# Shaping a minibinder against a MaoC-like protein

An exposed β-strand beside a helix poses a mixed chemical problem. Backbone groups need hydrogen-bond partners when they lose contact with water, while nearby side chains call for matching shape and polarity. Here a 70-residue minibinder faced such a site on a MaoC-like domain-containing protein from Alphaproteobacteria.

Target sequence: MKLTFEDFKPGHFGTFGPHHVSRDDIIAFASEFDPQPMHLDEEAARRTILKGLSGSGWHMCSLLMRICWDGFIHNIASAGSPGVDEVRWVSPLRPGDDLTISVDVVSTRESKSRSDVGFVYIKNDMRNASGQTLMLATLPLMVLRRAAAGAK

Starting binder: SDEVKDPAVKAAADAIARRRLKREVPGAEVLKLDFFYRPSDDPGAVVVVVAVRYEDGGRILATSYRIKLR

Here is the predicted structure of the unmutated complex.
């Protein structure tokens, strides 16, 4: 059974991953979507303030969705999201990183305009294997209420 | 879909995931397991992500594990 709005309560929800990120993964994403030399070329990257090859911050956003989909989003009565409140890129994504995401429910609220959904405000903390935060992201999830998820 | 259907793969990944969860959260009661293949950089191995929904202390929680099988 899928989780509904009523199942979410403030506090820690779960930890997901690890997800391995190879050098080739970093280059493939950057080649298509963010072809800055610091994401493509070791030598050019070595001369930047990051001092080595790093992945795009936008790649980390896509990995957030992949890891959270695999972990829990496939199993919630999702109605989507109206957007992202904040993304902070705290430390660089590096070739060979193993990523985990800790998800906390910050708050929940019933929708003012729709009787069939509620908002679940989540904070995502994406970390590498040593526990260093790479990215913090906060966003609302729209989740169906139990009555609406079961309506036939 | 990348959902695992092979009973032997599911059984192996299930056992590993439950052992890890019991070690990490001794009071957890498993509510649901879901199994997905993911790419492997090791040609001799299969990678399975096990998504776990569980209950602990009256709360519904989740986790996932990346499990490599040979």
């Amino acid at each position: 059974m899928k989780l509904t709005f009523e199942d979410f309560k403030p506090g820690h929800f779960g930890t997901f991953g690890p997800h391995h990120v190879s050098r080739d993964d970093i280059i493939a994403f950057a080649s298509e979507f963010d072809p800055q030399p610091m994401h493509l070329d070791e030598e050019a990257a070595r001369r930047t303030i990051l001092k080595g090859l790093s992945g795009s911050g936008w790649h980390m956003c896509s990995l957030l969705m992949r890891i959270c989909w695999d972990g829990f989003i496939h199993n919630i009565a999702s109605a989507g999201s109206p957007g992202v409140d904040e993304v902070r890129w705290v430390s660089p994504l590096r070739p060979g990183d193993d990523l985990t995401i800790s998800v906390d429910v910050v708050s929940t609220r019933e929708s003012k305009s729709r009787s069939d959904v509620g908002f679940v405000y989540i904070k995502n903390d994406m970390r590498n294997a040593s526990g260093q935060t790479l990215m913090l992201a906060t966003l609302p999830l729209m989740v169906l209420r139990r009555a609406a998820a079961g309506a036939k | 879909s990348d959902e695992v259907k092979d009973p032997a793969v599911k059984a192996a990944a299930d056992a590993i995931a439950r052992r890890r969860l019991k070690r990490e959260v001794p009071g957890a009661e498993v509510l649901k397991l879901d199994f997905f293949y993911r790419p492997s950089d090791d040609p001799g191995a299969v990678v399975v992500v096990v998504a776990v929904r569980y209950e602990d202390g009256g709360r519904i929680l989740a986790t996932s594990y990346r499990i490599k099988l040979r």

All structures and outcomes here were predicted by computer, and none was checked at the bench. Each trial made one replacement in the working design, meaning the best binder up to that point.

## Trial 1: Leu61Gln

Leu61, on the binder's third strand, rested against target Phe13. Judged against the working design, the Leu61Gln variant's predicted hold on the target was far looser. No reliable bound arrangement emerged, so lost nonpolar contact was only a plausible cause. Leucine stayed.

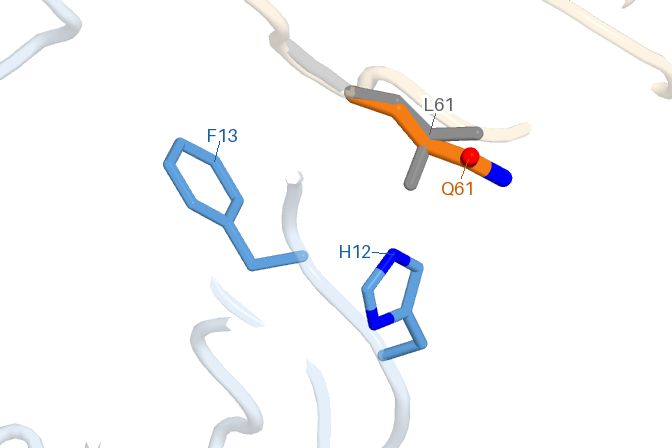
Leu61Gln is overlaid on the earlier design's pose, with the old side chain gray, the new one orange, and target His12 and Phe13 blue. These views use one predicted model apiece and draw its polar contacts as dashes; the text follows the consensus of the predictions, so the two can differ.

## Trial 2: Arg59Ser

On the same strand, Arg59 hydrogen-bonded to the backbone of target Lys9, Pro10 and His12. With Arg59Ser, computed binding came out much weaker than for the working design. The variant could not be placed with confidence; serine may have been too short to reach that backbone. Arginine was retained.

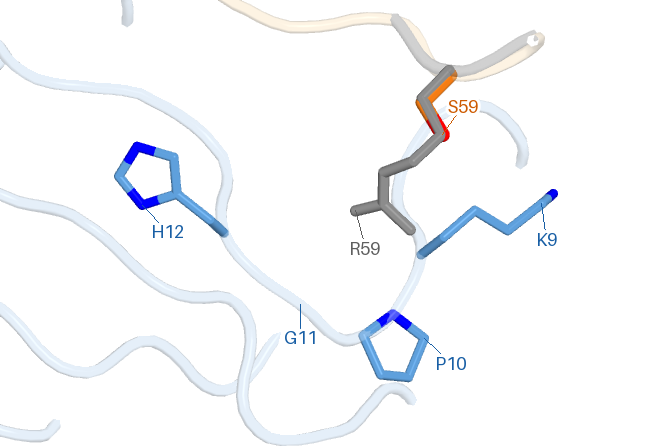
Arg59Ser is shown with target Lys9, Pro10, Gly11 and His12.

## Trial 3: Leu61Phe

An aromatic ring replaced the binder leucine lying against target Phe13. Leu61Phe was predicted to be neutral for binding and was not adopted. The ring only grazed target His12 and Phe13, apparently offering no advantage over leucine.

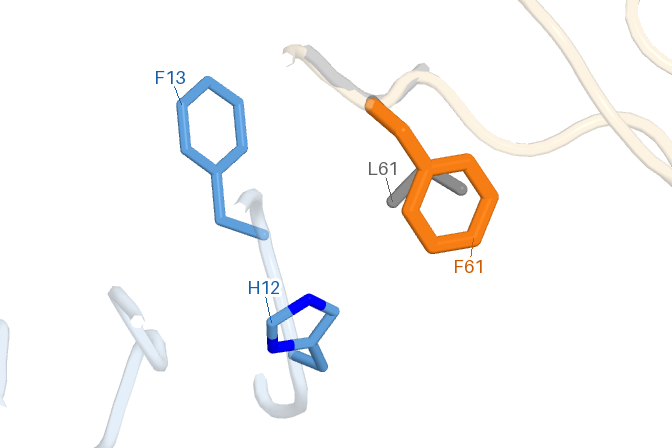
Leu61Phe is shown beside target His12 and Phe13.

## Trial 4: Arg66Thr

The binder's Arg66, farther along the third strand, leaned on target Pro18. When threonine took its place, predicted affinity rose, and the variant became the working design.

Thr66 kept the Pro18 contact and added a hydrogen bond to that residue's backbone, a likely source of the gain. Elsewhere, binder Asp2 formed a salt bridge with the target's own Arg66, though it also approached the like-charged target Asp70.

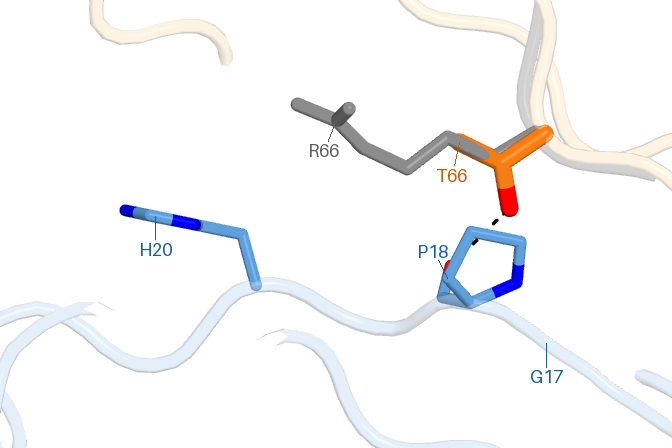
Arg66Thr is shown with target Gly17, Pro18 and His20.

## Trial 5: Thr63Val

Thr63, on the binder's third strand, hydrogen-bonded to the backbone of target Thr15. Compared with the working design, the Thr63Val variant had a firmer modelled hold, and it was carried forward.

Valine merely brushed target Thr15 and Phe16, so the contacts did not explain the gain. Its strong preference for β-strands may have helped.

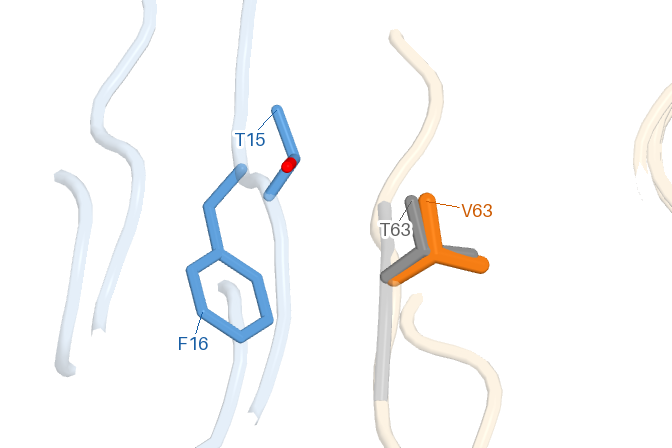
Thr63Val is shown near target Thr15 and Phe16.

## Trial 6: Thr66Arg

Arginine returned in place of binder Thr66, which touched target Pro18 and bonded to its backbone. With Thr66Arg, predicted binding came out far weaker than for the working design. Arginine still met Pro18 but lacked the hydrogen bond, supporting the inference that threonine's hydroxyl mattered. Thr66 stayed.

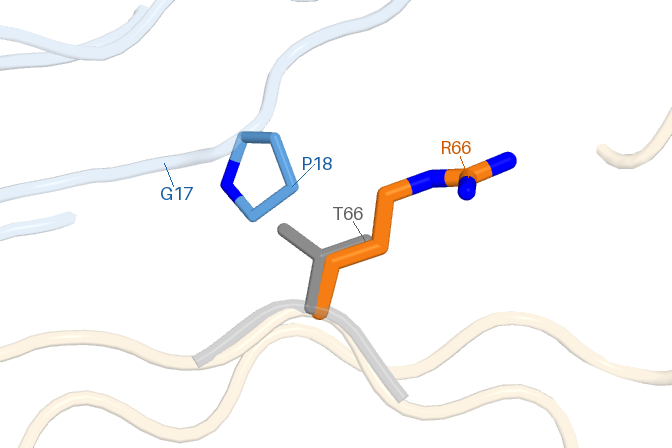
Thr66Arg is shown beside target Gly17 and Pro18.

## Trial 7: Ala51His

Ala51, on the binder's second strand, sat against Gly71 in a target helix. Ala51His was computed to be strongly unfavorable for binding and was discarded. The modelling gave no trustworthy complex. Glycine permits a very close approach, so there was probably room for a methyl group but not a ring.

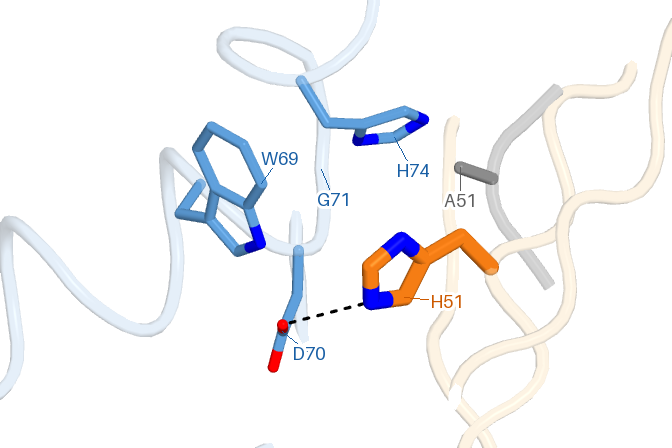
Ala51His is shown with target Trp69, Asp70, Gly71 and His74.

## Trial 8: Phe36Arg

Phe36, on the binder's first strand, lay against target His74. When arginine was put there, predicted affinity held, and the working design was unchanged. Arg36 made only glancing contact with target Trp69, Asp70 and His74, suggesting that the aromatic contact was dispensable.

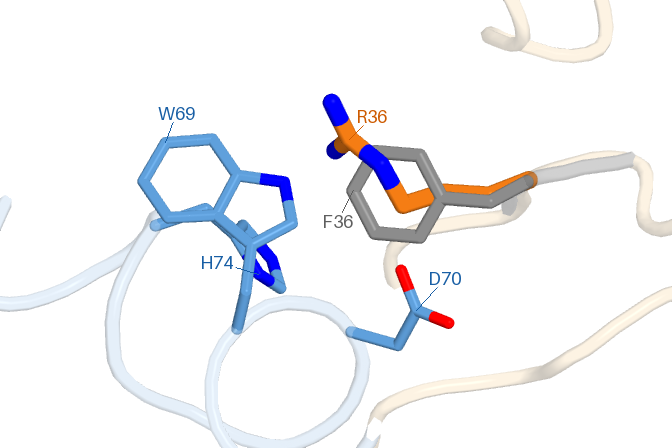
Phe36Arg is shown near target Trp69, Asp70 and His74.

## Trial 9: Arg53Leu

Arg53, on the binder's second strand, bonded to the backbone of target Met1 and touched target Leu3. Judged against the working design, the Arg53Leu variant's predicted hold was firmer, and the replacement was kept.

Leucine nestled against target Leu3 and Asn75. Binder Lys32 and Asp34 gained hydrogen bonds to that asparagine, while binder Arg59 lost its bond to the backbone of target His12. A nonpolar neighbor for Leu3 and better pairing around Asn75 probably outweighed the lost bonds.

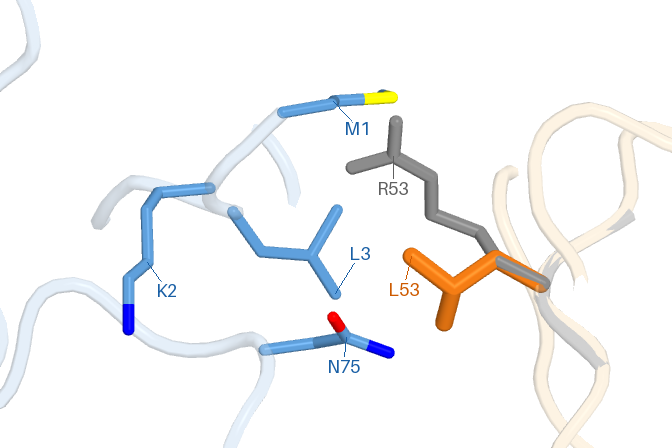
Arg53Leu is shown with target Met1, Lys2, Leu3 and Asn75.

## Trial 10: Ser64Leu

Ser64, on the binder's third strand, paired backbone to backbone with target Thr15, touched Phe16 and bonded to the Gly17 backbone. With Ser64Leu, modelled binding came out weaker than for the working design, so serine remained.

Leucine made backbone bonds with target Thr15 and Gly17 and contacted Phe16, Asp70 and Gly71, while binder Arg59 regained its bond to target His12. These richer contacts did not account for the decline, although crowding between the target's strand and helix was possible.

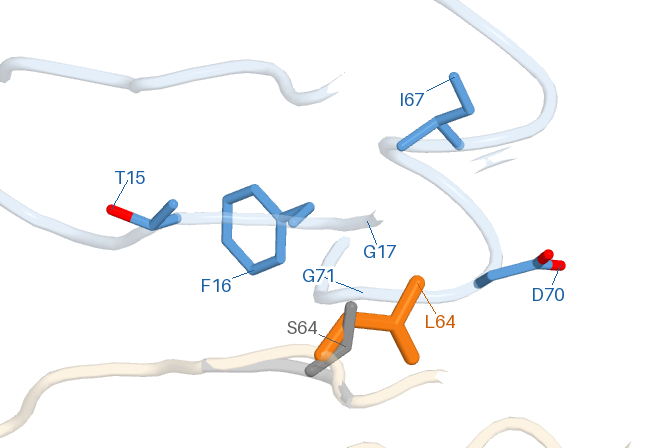
Ser64Leu is shown among target Thr15, Phe16, Gly17, Ile67, Asp70 and Gly71.

## Trial 11: Leu31Ile

Leu31, on the binder's first strand, contacted target Met1. Leu31Ile was neutral for predicted binding and was set aside. Isoleucine met the same methionine, which seemed indifferent to where the side chain branched.

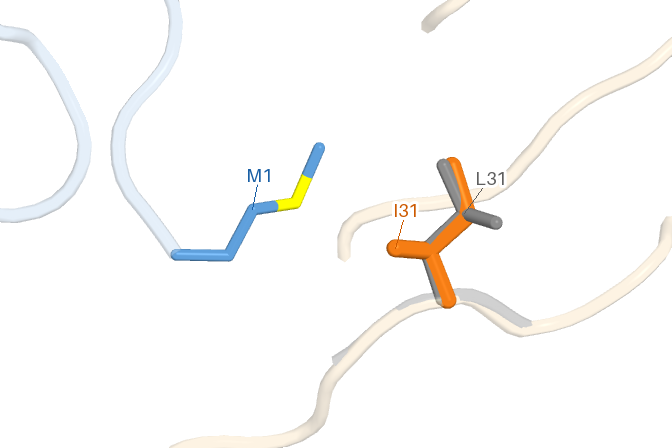
Leu31Ile is shown beside target Met1.

## Trial 12: Arg59Gln

Binder Arg59 now bonded to the backbone of target Lys9 and Pro10. When glutamine was substituted, computed affinity held steady, and arginine stayed. Gln59 only skimmed target Lys9, Pro10 and His12, implying that arginine's hydrogen bonds were not essential in this design.

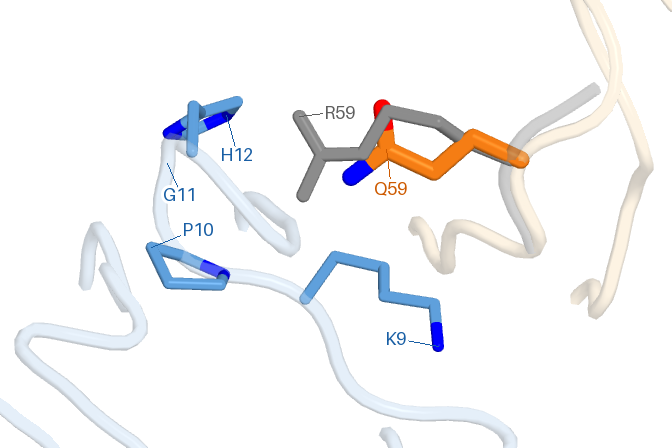
Arg59Gln is shown with target Lys9, Pro10, Gly11 and His12.

## Trial 13: Leu61Asp

Aspartate replaced binder Leu61, still seated against target Phe13. Relative to the working design, the variant's predicted hold was looser, and it was dropped. Asp61 scarcely reached target His12 and Phe13, although binder Arg59 recovered its bond to the His12 backbone. As with glutamine here, a polar group seemed a poor partner for the target's aromatic ring.

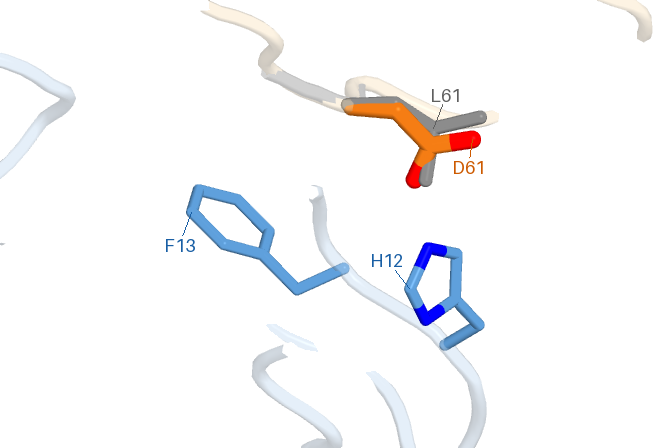
Leu61Asp is shown beside target His12 and Phe13.

## Trial 14: Asp34Pro

Asp34, on the binder's first strand, rested on target His74 and hydrogen-bonded to both it and Asn75. With Asp34Pro, computed binding came out far weaker than for the working design, which kept aspartate.

Proline hardly met His74. Binder Ala51 also lost contact with target Gly71, as did binder Leu53 with target Asn75. Proline lacks a backbone NH and fits strands poorly, so it may have distorted the sheet as well as removing the polar bonds.

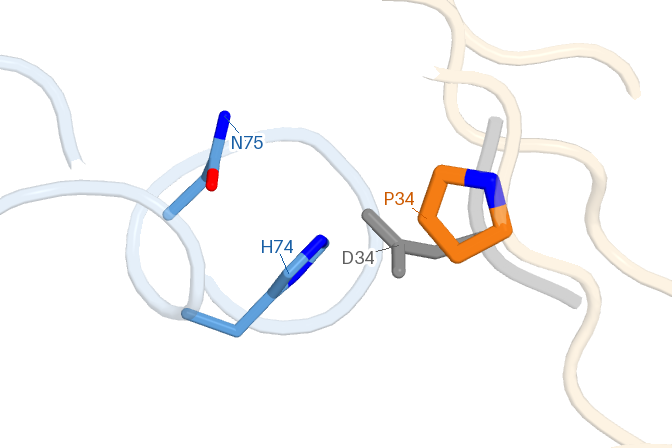
Asp34Pro is shown near target His74 and Asn75.

## Trial 15: Arg59Lys

Lysine preserved the charge of binder Arg59, which bonded to the target backbone at Lys9 and Pro10. Arg59Lys was predicted to be neutral for binding and was not taken up. The Pro10 bond survived. Together with the glutamine and serine results, this suggested that length mattered more than charge, although serine had been tried in an earlier design.

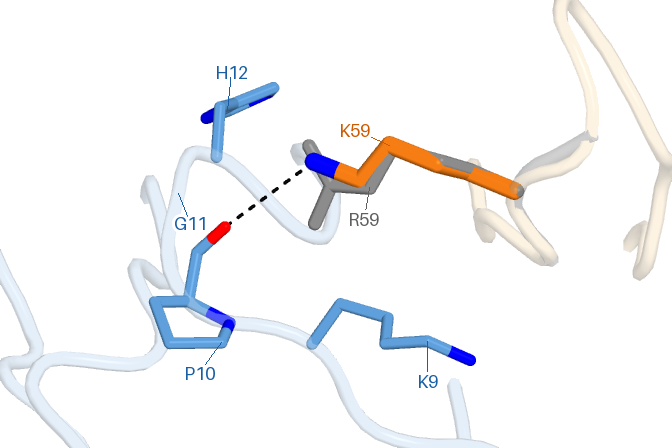
Arg59Lys is shown with target Lys9, Pro10, Gly11 and His12.

## Trial 16: Phe36Leu

Binder Phe36 still lay against target His74. When leucine was put in its place, modelled affinity held, and phenylalanine was retained. Leu36 settled against target Asp70 instead, another sign of a tolerant position.

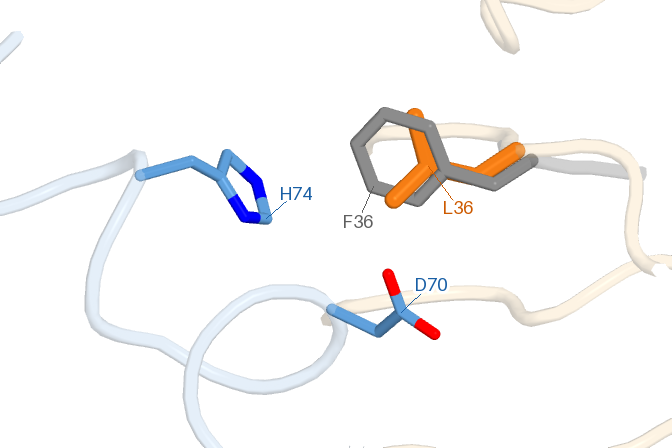
Phe36Leu is shown near target Asp70 and His74.

## Trial 17: Leu61Phe

Phenylalanine again replaced binder Leu61 against target Phe13, now in the updated binder. Judged against the working design, its predicted hold was neither firmer nor looser, so leucine stayed. This time the ring lay against both target His12 and Phe13, suggesting that nonpolar character counted for more than added contact.

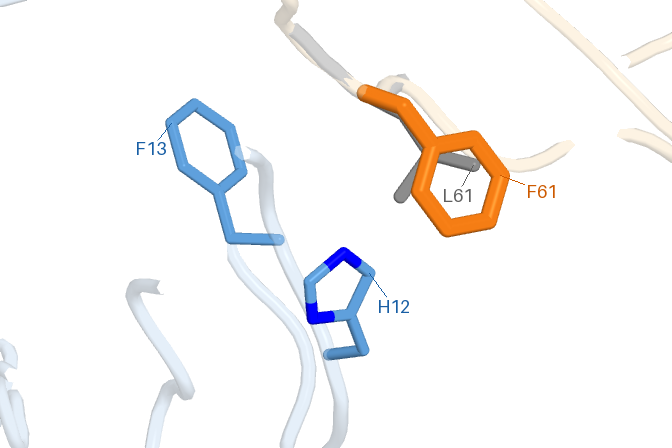
Leu61Phe is shown with target His12 and Phe13.

## Arg53Leu, Thr63Val and Arg66Thr together

The best design carried these three replacements. Its predicted binding was far better than that of the starting binder, and its interface was modelled with confidence.

Final binder: SDEVKDPAVKAAADAIARRRLKREVPGAEVLKLDFFYRPSDDPGAVVVVVAVLYEDGGRILAVSYTIKLR

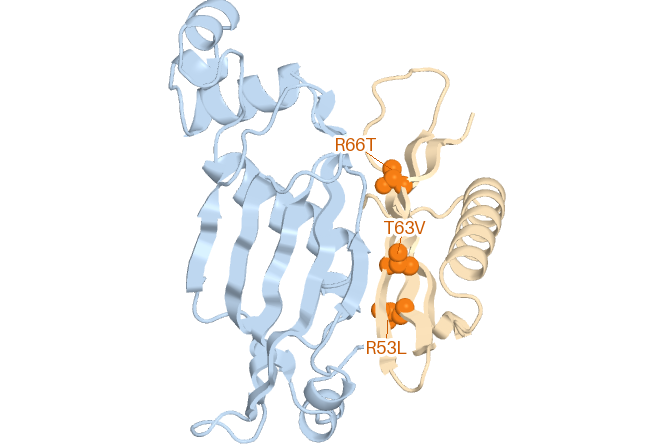
The final complex shows the target in pale blue and the binder in pale orange, with Leu53, Val63 and Thr66 as orange spheres.

## What this target wanted from a binder

The predictions favored a binder strand paired with the target's, with Ala62 and Ser64 bonding to the backbone of target Phe13 and Thr15. Along that binder strand, they preferred leucine or phenylalanine at 61, valine at 63, a small serine at 64, and threonine at 66 to reach the backbone of target Pro18. Position 59 accepted long polar side chains.

On the neighboring binder strands, they favored a small Ala51 against target Gly71, a nonpolar Leu53 against target Leu3 and Asn75, and a hydrogen-bonding Asp34 facing target His74 and Asn75. Binder positions 31 and 36 tolerated the replacements tried.

The predictions argued against bulk at binder positions 51 and 64, polar or charged groups at 61, serine at 59, arginine at 66 and proline at 34.